The target is NinB, a recombination protein from Enterobacterales; the sequence used here may cover just one domain.

Target sequence: MGQQLSEVLQSGDCYRLKIEPWRERRSLSQNSLSHMWYGEISRYLIKRGKDFATPKWVKDALKHTYLGYETTERVDVITGEKTTVQILRQTSKLDTGGMHNYLSKVEGWAQNIGCLLTIPEHSEYRELQRKQEQ

Starting design, a 72-residue minibinder: SEIEEKLERFAKLVRSSGSLSIDTLIDFMAELFALMEILEKNPDSEESRKELKLARKLLREVAKILNKSSSS

Modelled complex:
Amino acid sequence: MGQQLSEVLQSGDCYRLKIEPWRERRSLSQNSLSHMWYGEISRYLIKRGKDFATPKWVKDALKHTYLGYETTERVDVITGEKTTVQILRQTSKLDTGGMHNYLSKVEGWAQNIGCLLTIPEHSEYRELQRKQEQ
Amino acid sequence: SEIEEKLERFAKLVRSSGSLSIDTLIDFMAELFALMEILEKNPDSEESRKELKLARKLLREVAKILNKSSSS
């Protein structure tokens, strides 16, 4: 363990020695990219007169459309009766491949409405695209 | 119900023409989502669950139309 390893971060983040494939420190994660895209789509839609299209609205609408629902059990708080209901899936429960598929659908949707999304060259999404193209 | 009738009218419009504008489709998504939020606040009734299922199906249909209208 070298003494220089504690120099990795400043401003309150802690880093320890990590033994993993090296990446640029600011490679954009799938989650961070998704939030960037919701903002870009929101701005585009608002310019087209869709004042309702906040980033939150965009996020929720696209999750309802492409992420889908999972079945779960719900208990009626009044009767105690158990029912099966469908709950909107959370992106936090997706693995890398599942999140990539979701982001690919979001990109396609944005393209179809004429919104040009930013795809940073140093992002996990772009790395996965290159792998699929091969 | 009134919500079900509105959903059926949306279904007719979405399915009756392949020429709906992108703006119209986005407005349908917004109205569908607003209806779904109302229905999700009262999920205990059988009618609300049925209407939610219909709304979710329509949302997927609108998404398919948008994907097929892509520039290739």
């Amino acid at each position: 363990m070298g003494q220089q390893l504690s120099e990795v971060l400043q401003s309150g983040d802690c880093y320890r020695l990590k033994i993993e494939p090296w990446r640029e420190r600011r490679s954009l994660s799938q989650n961070s990219l998704s939030h960037m895209w919701y903002g870009e789509i929101s701005r585009y839609l608002i310019k087209r007169g869709k004042d309702f299209a906040t980033p939150k609205w965009v996020k929720d609408a696209l999750k309802h459309t492409y992420l889908g629902y999972e079945t779960t059990e719900r208990v009626d708080v009044i009767t105690g009766e158990k029912t099966t209901v469908q709950i909107l899936r959370q992106t936090s429960k997706l693995d890398t491949g599942g999140m990539h598929n979701y982001l690919s659908k979001v990109e396609g949707w944005a393209q179809n409405i004429g919104c040009l999304l930013t795809i940073p060259e140093h992002s996990e999404y772009r790395e996965l695209q290159r792998k699929q193209e091969q | 119900s009134e919500i079900e009738e509105k959903l059926e009218r949306f279904a007719k419009l979405v399915r009756s023409s392949g020429s709906l504008s992108i703006d119209t489709l986005i407005d349908f998504m917004a109205e569908l989502f607003a209806l779904m939020e109302i229905l999700e606040k009262n999920p205990d009734s059988e009618e609300s669950r049925k209407e939610l299922k219909l709304a979710r199906k329509l949302l997927r249909e609108v998404a398919k139309i948008l994907n097929k209208s892509s520039s290739s």

The site on NinB is mostly helical. It offers nonpolar and aromatic surface at Leu45, Phe52, Trp57, Ala61, Tyr66, Trp109 and Ile113, charges at Arg48, Lys50 and Asp60, and polar groups at His64, Thr65 and Asn112, with Tyr69 and Gln86 on strands. The binder meets it with helices 2 and 3. Every structure and binding outcome here is computed, and none is measured.

Each variant is made from, and compared with, the best design so far, called the reference. The starting design is the first reference.

## Variant 1: Asp27Arg + Ala30Pro

Logged Asp27Arg + Ala30Pro. Predicted affinity for the target: much worse. In the reference, these helix 2 residues form a salt bridge to target Lys50 and rest against target Phe52 and Trp57, respectively. The variant cannot be placed reliably, so its contacts are unknown. Arginine may repel the lysine and proline may distort the helix, but their effects cannot be separated. Both changes are dropped.

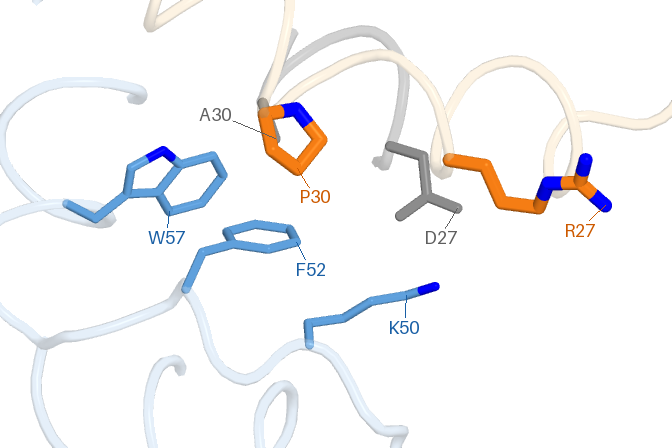
Asp27Arg + Ala30Pro laid onto the reference pose, with old side chains in gray, new ones in orange, and target Lys50, Phe52 and Trp57 in blue. Throughout, dashed lines are the polar contacts of just the one model drawn; the text follows the consensus of the predictions, so the two can differ.

## Variant 2: Phe33Ile + Leu59Gln

The changes here are Phe33Ile + Leu59Gln: predicted binding holds. On helix 2, Ile33 keeps the ring's contacts with target Trp57, Ala61 and His64 but misses Asp60. On helix 3, Gln59 stays against target His64 and trades packing on Thr65 for a hydrogen bond to it. That bond may offset lost packing, including binder Ile26 on target Leu45 and binder Leu66 on target Trp109. The reference stands.

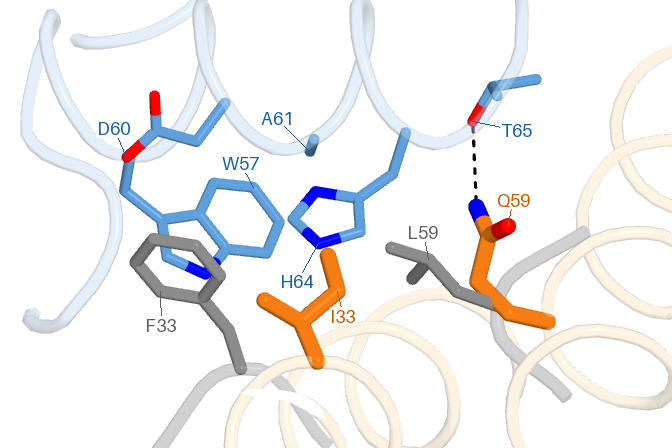
Phe33Ile + Leu59Gln with target Trp57, Asp60, Ala61, His64 and Thr65.

## Variant 3: Phe33Tyr + Leu66Ile

In this binder, Phe33Tyr + Leu66Ile leaves modelled binding about the same. Tyr33 adds a hydrogen bond to target Asp60 but loses Ala61. On helix 3, Ile66 retains target Trp109 and a backbone hydrogen bond to Asn112, while losing Ile113. Gains and losses may cancel, and neither change is kept.

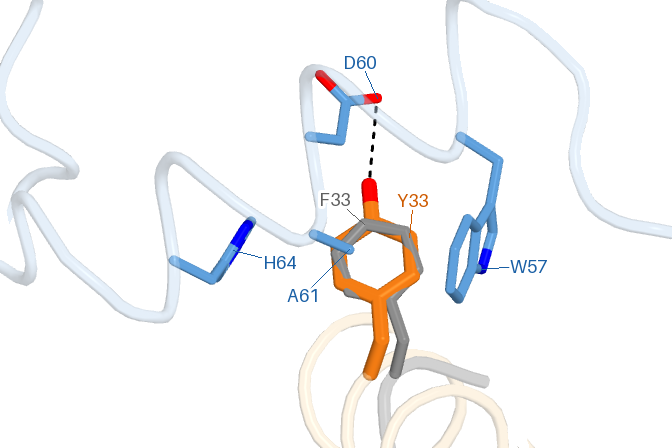
Phe33Tyr with target Trp57, Asp60, Ala61 and His64.

## Variant 4: Lys6Arg

For the Lys6Arg variant, predicted affinity stays level with the reference. The position lies on binder helix 1, where neither side chain makes a lasting contact with NinB. Exchanging positive residues outside the interface plausibly matters little, and Lys6 stays.

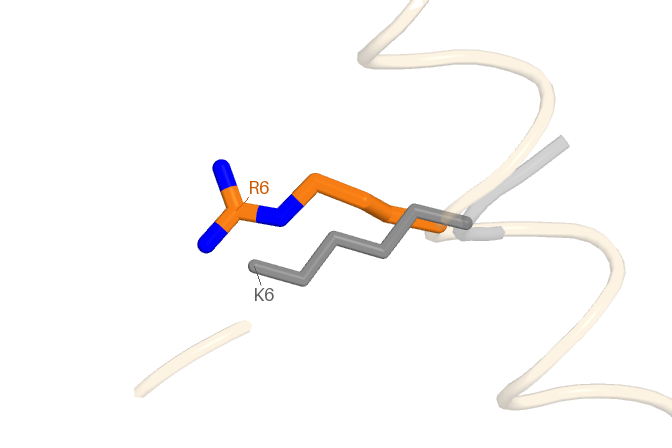
Lys6Arg, with no target residue near enough to draw.

## Variant 5: Asp44Gly + Arg60Tyr

With Asp44Gly + Arg60Tyr, the design is predicted to rank alongside the reference. Glycine removes a salt bridge from a binder loop to target Arg74. On helix 3, Tyr60 only grazes target Thr65, as arginine does, and elsewhere binder Met36 gains target Tyr69. The loop's salt bridge seems dispensable in this combination. Neither change carries forward.

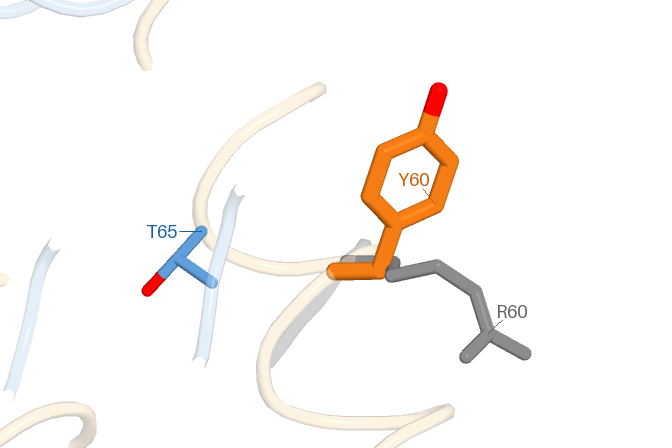
Arg60Tyr with target Thr65.

## Variant 6: Ile26Leu

Logged Ile26Leu. Computed affinity: maintained. On helix 2, isoleucine lies against target Leu45, Lys50 and Ile113; leucine keeps Lys50 and exchanges the others for Trp109. Binder Ala63 gains target Thr65, while binder Ala30 loses target Trp57. This largely nonpolar patch appears to accept either shape. Ile26 stays.

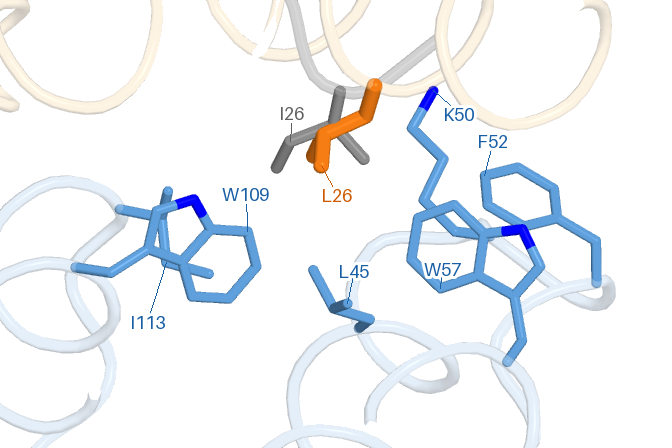
Ile26Leu among target Leu45, Lys50, Phe52, Trp57, Trp109 and Ile113.

## Variant 7: Asp27Leu

This entry concerns Asp27Leu: predicted binding worsens. Leucine cannot replace the aspartate's salt bridge to target Lys50, and no dependable bound arrangement emerges. Because this change comes alone, it suggests that the negative charge matters, which also fits variant 1. Asp27 is retained.

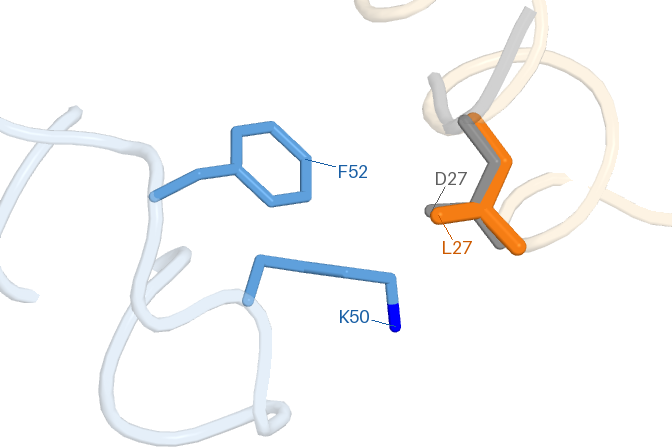
Asp27Leu with target Lys50 and Phe52.

## Variant 8: Met29Trp + Glu40Tyr

In this binder, Met29Trp + Glu40Tyr does not appreciably alter predicted binding. Both sit on helix 2. Where Met29 touches target Trp109, tryptophan also reaches Trp57, Ala61 and Leu62 and hydrogen-bonds to Thr65. Tyr40 gives up a hydrogen bond to target His64 to lie against Tyr69 and Gln86. Binder Met36, Arg56 and Ser70 each lose packing, perhaps offsetting what the larger rings add. The reference is unchanged.

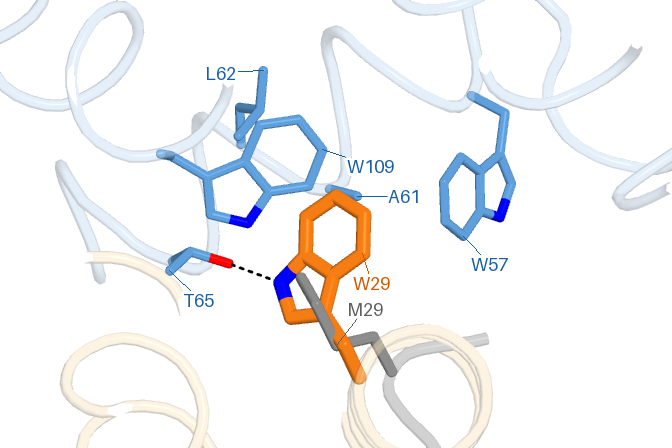
Met29Trp with target Trp57, Ala61, Leu62, Thr65 and Trp109.

## Variant 9: Glu40Arg + Arg56Ile

For Glu40Arg + Arg56Ile, expected affinity stays level. Arg40 loses the hydrogen bond to target His64 and only brushes Tyr69. On helix 3, Ile56 still leans on target Tyr69 but cannot hydrogen-bond to it as arginine does. Neither bond seems essential, possibly because water can satisfy these groups. Both changes are set aside.

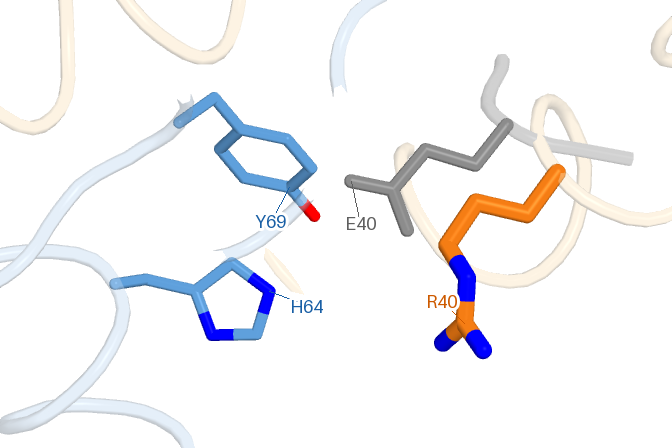
Glu40Arg with target His64 and Tyr69.

## Variant 10: Ser70Asn

With Ser70Asn, predicted binding is on a par with the reference. Serine, at the end of helix 3, touches target Asn112, whereas asparagine finds no steady partner. The serine contact probably contributes little. The change is not adopted.

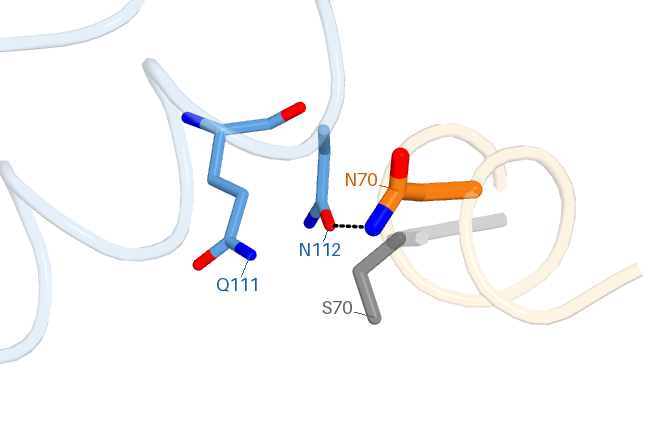
Ser70Asn with target Gln111 and Asn112.

## Variant 11: Leu59Thr + Ser70Gln

Logged Leu59Thr + Ser70Gln. Predicted affinity: maintained. The shorter Thr59 keeps target His64 but loses Thr65, which binder Ala63 picks up. Gln70 meets target Asn112, as serine does. Binder Ile26 loses target Leu45 and Ile113, and binder Met29 loses target Trp109; the contacts do not explain why this costs so little. The reference stands.

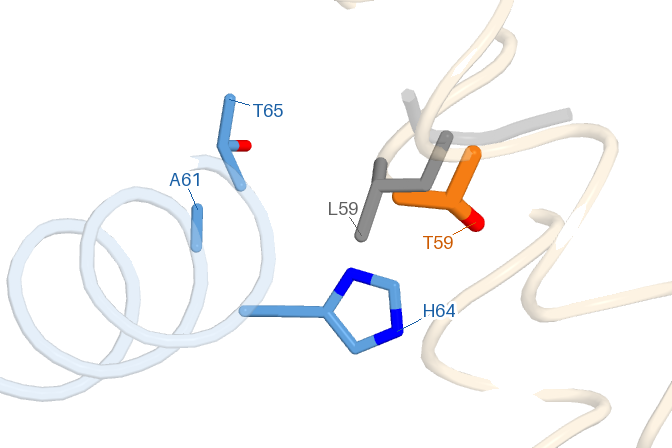
Leu59Thr with target Ala61, His64 and Thr65.

## Variant 12: Leu59Ile + Leu66Ile

The pair reported here is Leu59Ile + Leu66Ile: predicted binding improves. Both helix 3 side chains now branch closer to the backbone. Ile59 keeps target His64 and leaves Thr65 to binder Ala63. Ile66 keeps target Trp109 but loses Ile113 and the backbone hydrogen bond to Asn112. Binder Ile26 and Met29 lose target Leu45 and Trp109, respectively.

These contacts do not account for the gain, and neither change is tested alone. Both carry forward into the new reference.

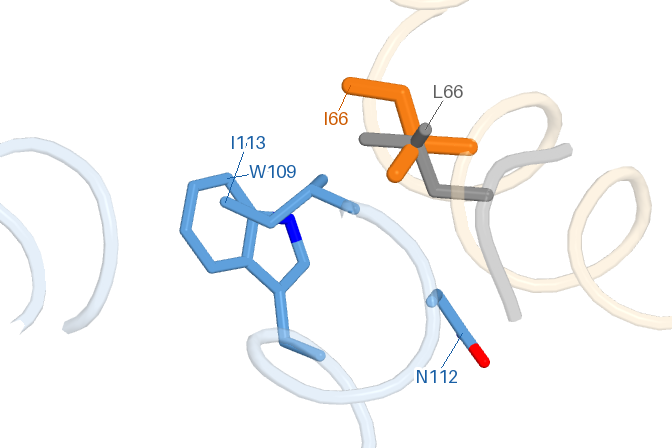
Leu66Ile with target Trp109, Asn112 and Ile113.

## Variant 13: Ser70Ala

In this binder, Ser70Ala makes little difference to computed binding. Serine only skims target Asn112 in the current reference, while alanine settles against it. A methyl group probably buries too little surface to matter. Ser70 stays.

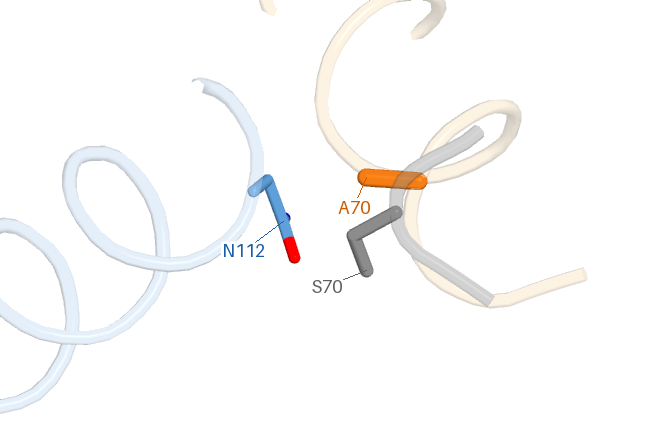
Ser70Ala with target Asn112.

## Variant 14: Ile59His

For the Ile59His variant, modelled affinity stays level. Histidine preserves the packing on target His64, adds a hydrogen bond to it and reaches Ala61. Binder Met29 also regains target Trp109. The cost of taking a polar ring out of water may cancel these additions. Ile59 is retained.

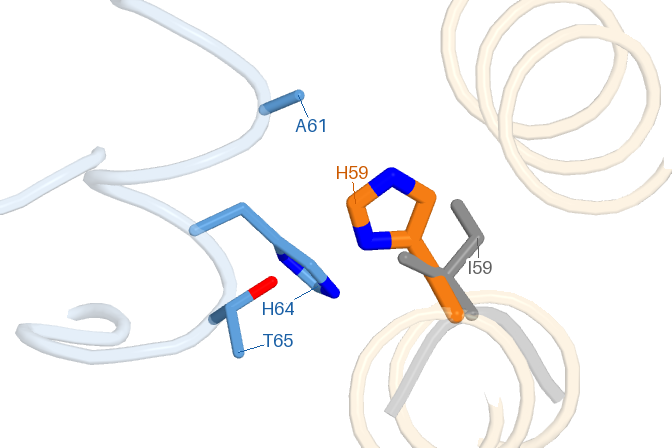
Ile59His with target Ala61, His64 and Thr65.

## Variant 15: Pro43Met

With Pro43Met, the binder is expected to rank alongside the reference. Neither residue engages NinB consistently from this binder loop, and the interface does not appear to depend on the proline's rigidity. The change is not kept.

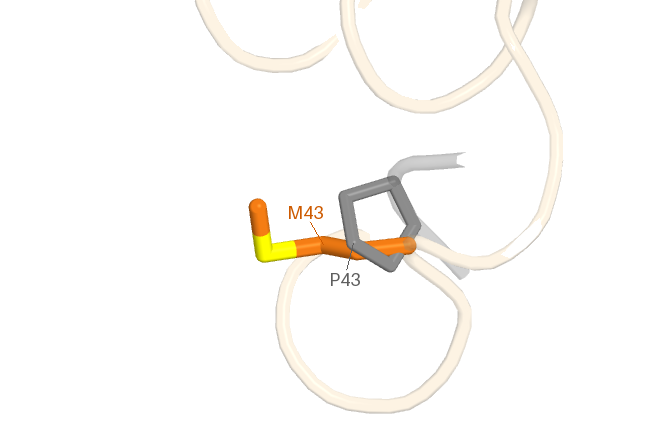
Pro43Met, with no target residue near enough to draw.

## Variant 16: Arg56His + Ala63Leu

Logged Arg56His + Ala63Leu. Predicted affinity: worsened. On helix 3, Arg56 lies against target His64 and Tyr69 and hydrogen-bonds to Gln86; the shorter histidine keeps only Tyr69. Leu63 extends alanine's contact with target Thr65 to Tyr66 and Trp109. Meanwhile, binder Asn67 loses hydrogen bonds to target Tyr66 and Asn112, and binder Phe33 loses target Asp60. Lost reach at 56 or crowding at 63 could be responsible. Both changes are dropped.

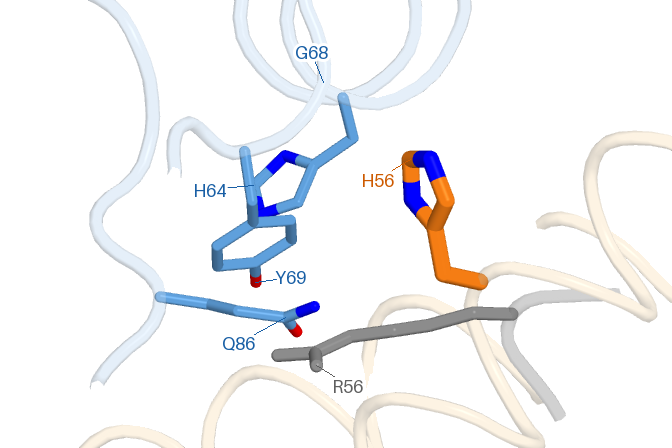
Arg56His with target His64, Gly68, Tyr69 and Gln86.

## Variant 17: Ala63Pro

The change here is Ala63Pro: modelled binding improves. Proline keeps target Thr65 and adds Tyr66, while binder Ile26 gains target Leu45, Lys50 and Trp109. Binder Asn67 loses the same hydrogen bonds as in variant 16, so that loss need not be harmful.

Proline usually strains a helix, but here its compact ring may fit against the tyrosine and adjust how the binder sits, without leucine's bulk. This variant becomes the reference.

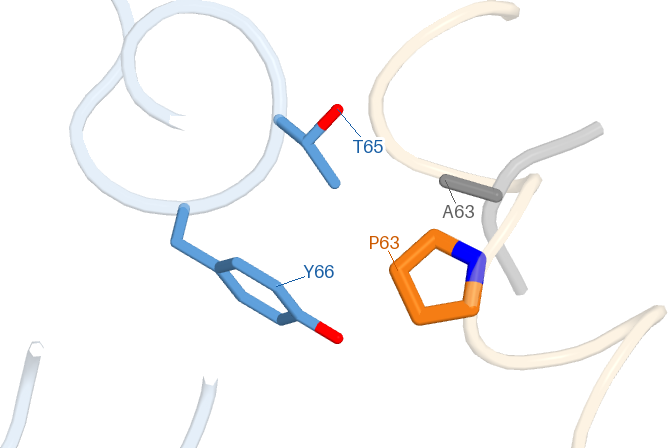
Ala63Pro with target Thr65 and Tyr66.

## Variant 18: Phe33Met

In this binder, Phe33Met boosts predicted binding. The reference phenylalanine touches target Trp57, Asp60 and His64; methionine keeps these and adds Ala61. Reaching Ala61 may not be the whole reason, since Ile33 does so in variant 2 without a net gain. A flexible, unbranched chain may follow this helical surface better than a ring or a short branched one. Met33 joins the reference.

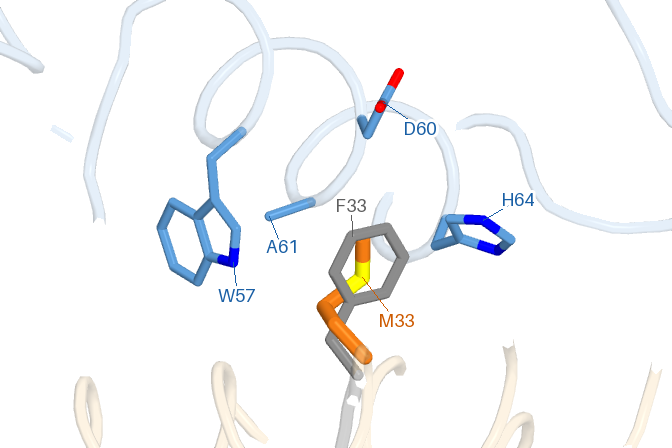
Phe33Met with target Trp57, Asp60, Ala61 and His64.

## Variant 19: Arg60Gln + Ser70Leu

For Arg60Gln + Ser70Leu, predicted affinity rises relative to the reference. Gln60 preserves arginine's packing on target Thr65 and adds a hydrogen bond to the backbone of His64. Leu70 rests on target Asn112, which serine scarcely reaches. Binder Ile66 loses contact with target Trp109 and Ile113. The new bond, the larger nonpolar side chain or both may supply the gain, as neither change is isolated. Both are kept.

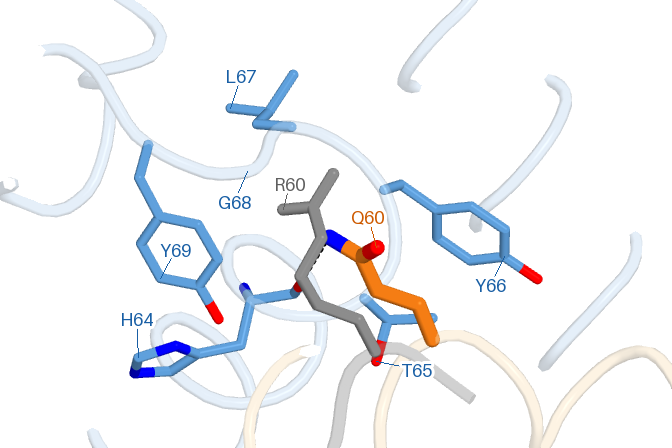
Arg60Gln with target His64, Thr65, Tyr66, Leu67, Gly68 and Tyr69.

## The resulting design

Variant 19 is the best overall, carrying Phe33Met + Leu59Ile + Arg60Gln + Ala63Pro + Leu66Ile + Ser70Leu. It is predicted to bind far better than the starting design, and its interface is modelled with confidence.

Final sequence: SEIEEKLERFAKLVRSSGSLSIDTLIDFMAELMALMEILEKNPDSEESRKELKLARKLIQEVPKIINKSLSS

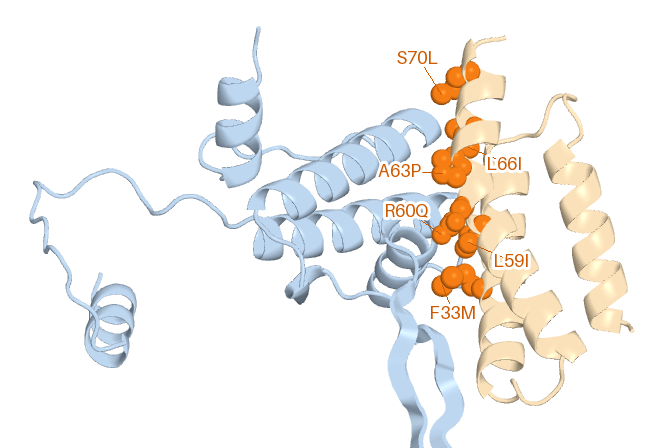
The final complex, with the target in pale blue, the binder in pale orange and side chains that differ from the start as orange spheres.

## What NinB wants from a binder

On helix 2, the predictions favor acidic residues beside a nonpolar face. Binder Asp27 pairs with target Lys50, and both variants that remove it fare worse. Binder Asp23 pairs with target Arg48 and Lys50, although it is never varied. Binder Ile22, Ile26, Met29 and Ala30 cover the patch formed by target Leu45, Phe52, Trp57, Trp109 and Ile113. At binder position 33, flexible methionine is favored over phenylalanine.

On helix 3, they favor compact proline at 63 against target Thr65 and Tyr66. Isoleucines at 59 and 66, which finish against target His64 and Asn112, are supported as a pair. So are glutamine at 60, bonding to the target backbone, and leucine at 70, against target Asn112.

The predictions argue against losing the acid at 27, and counsel caution with proline at 30 and with histidine at 56 plus leucine at 63, none of which is tested alone. The changes tried on helix 1 and in the loop bring no evident benefit. Added bulk or hydrogen bonds often leave predicted binding level, so the favored design keeps the charge pairing and fits its side chains closely to the target's helices.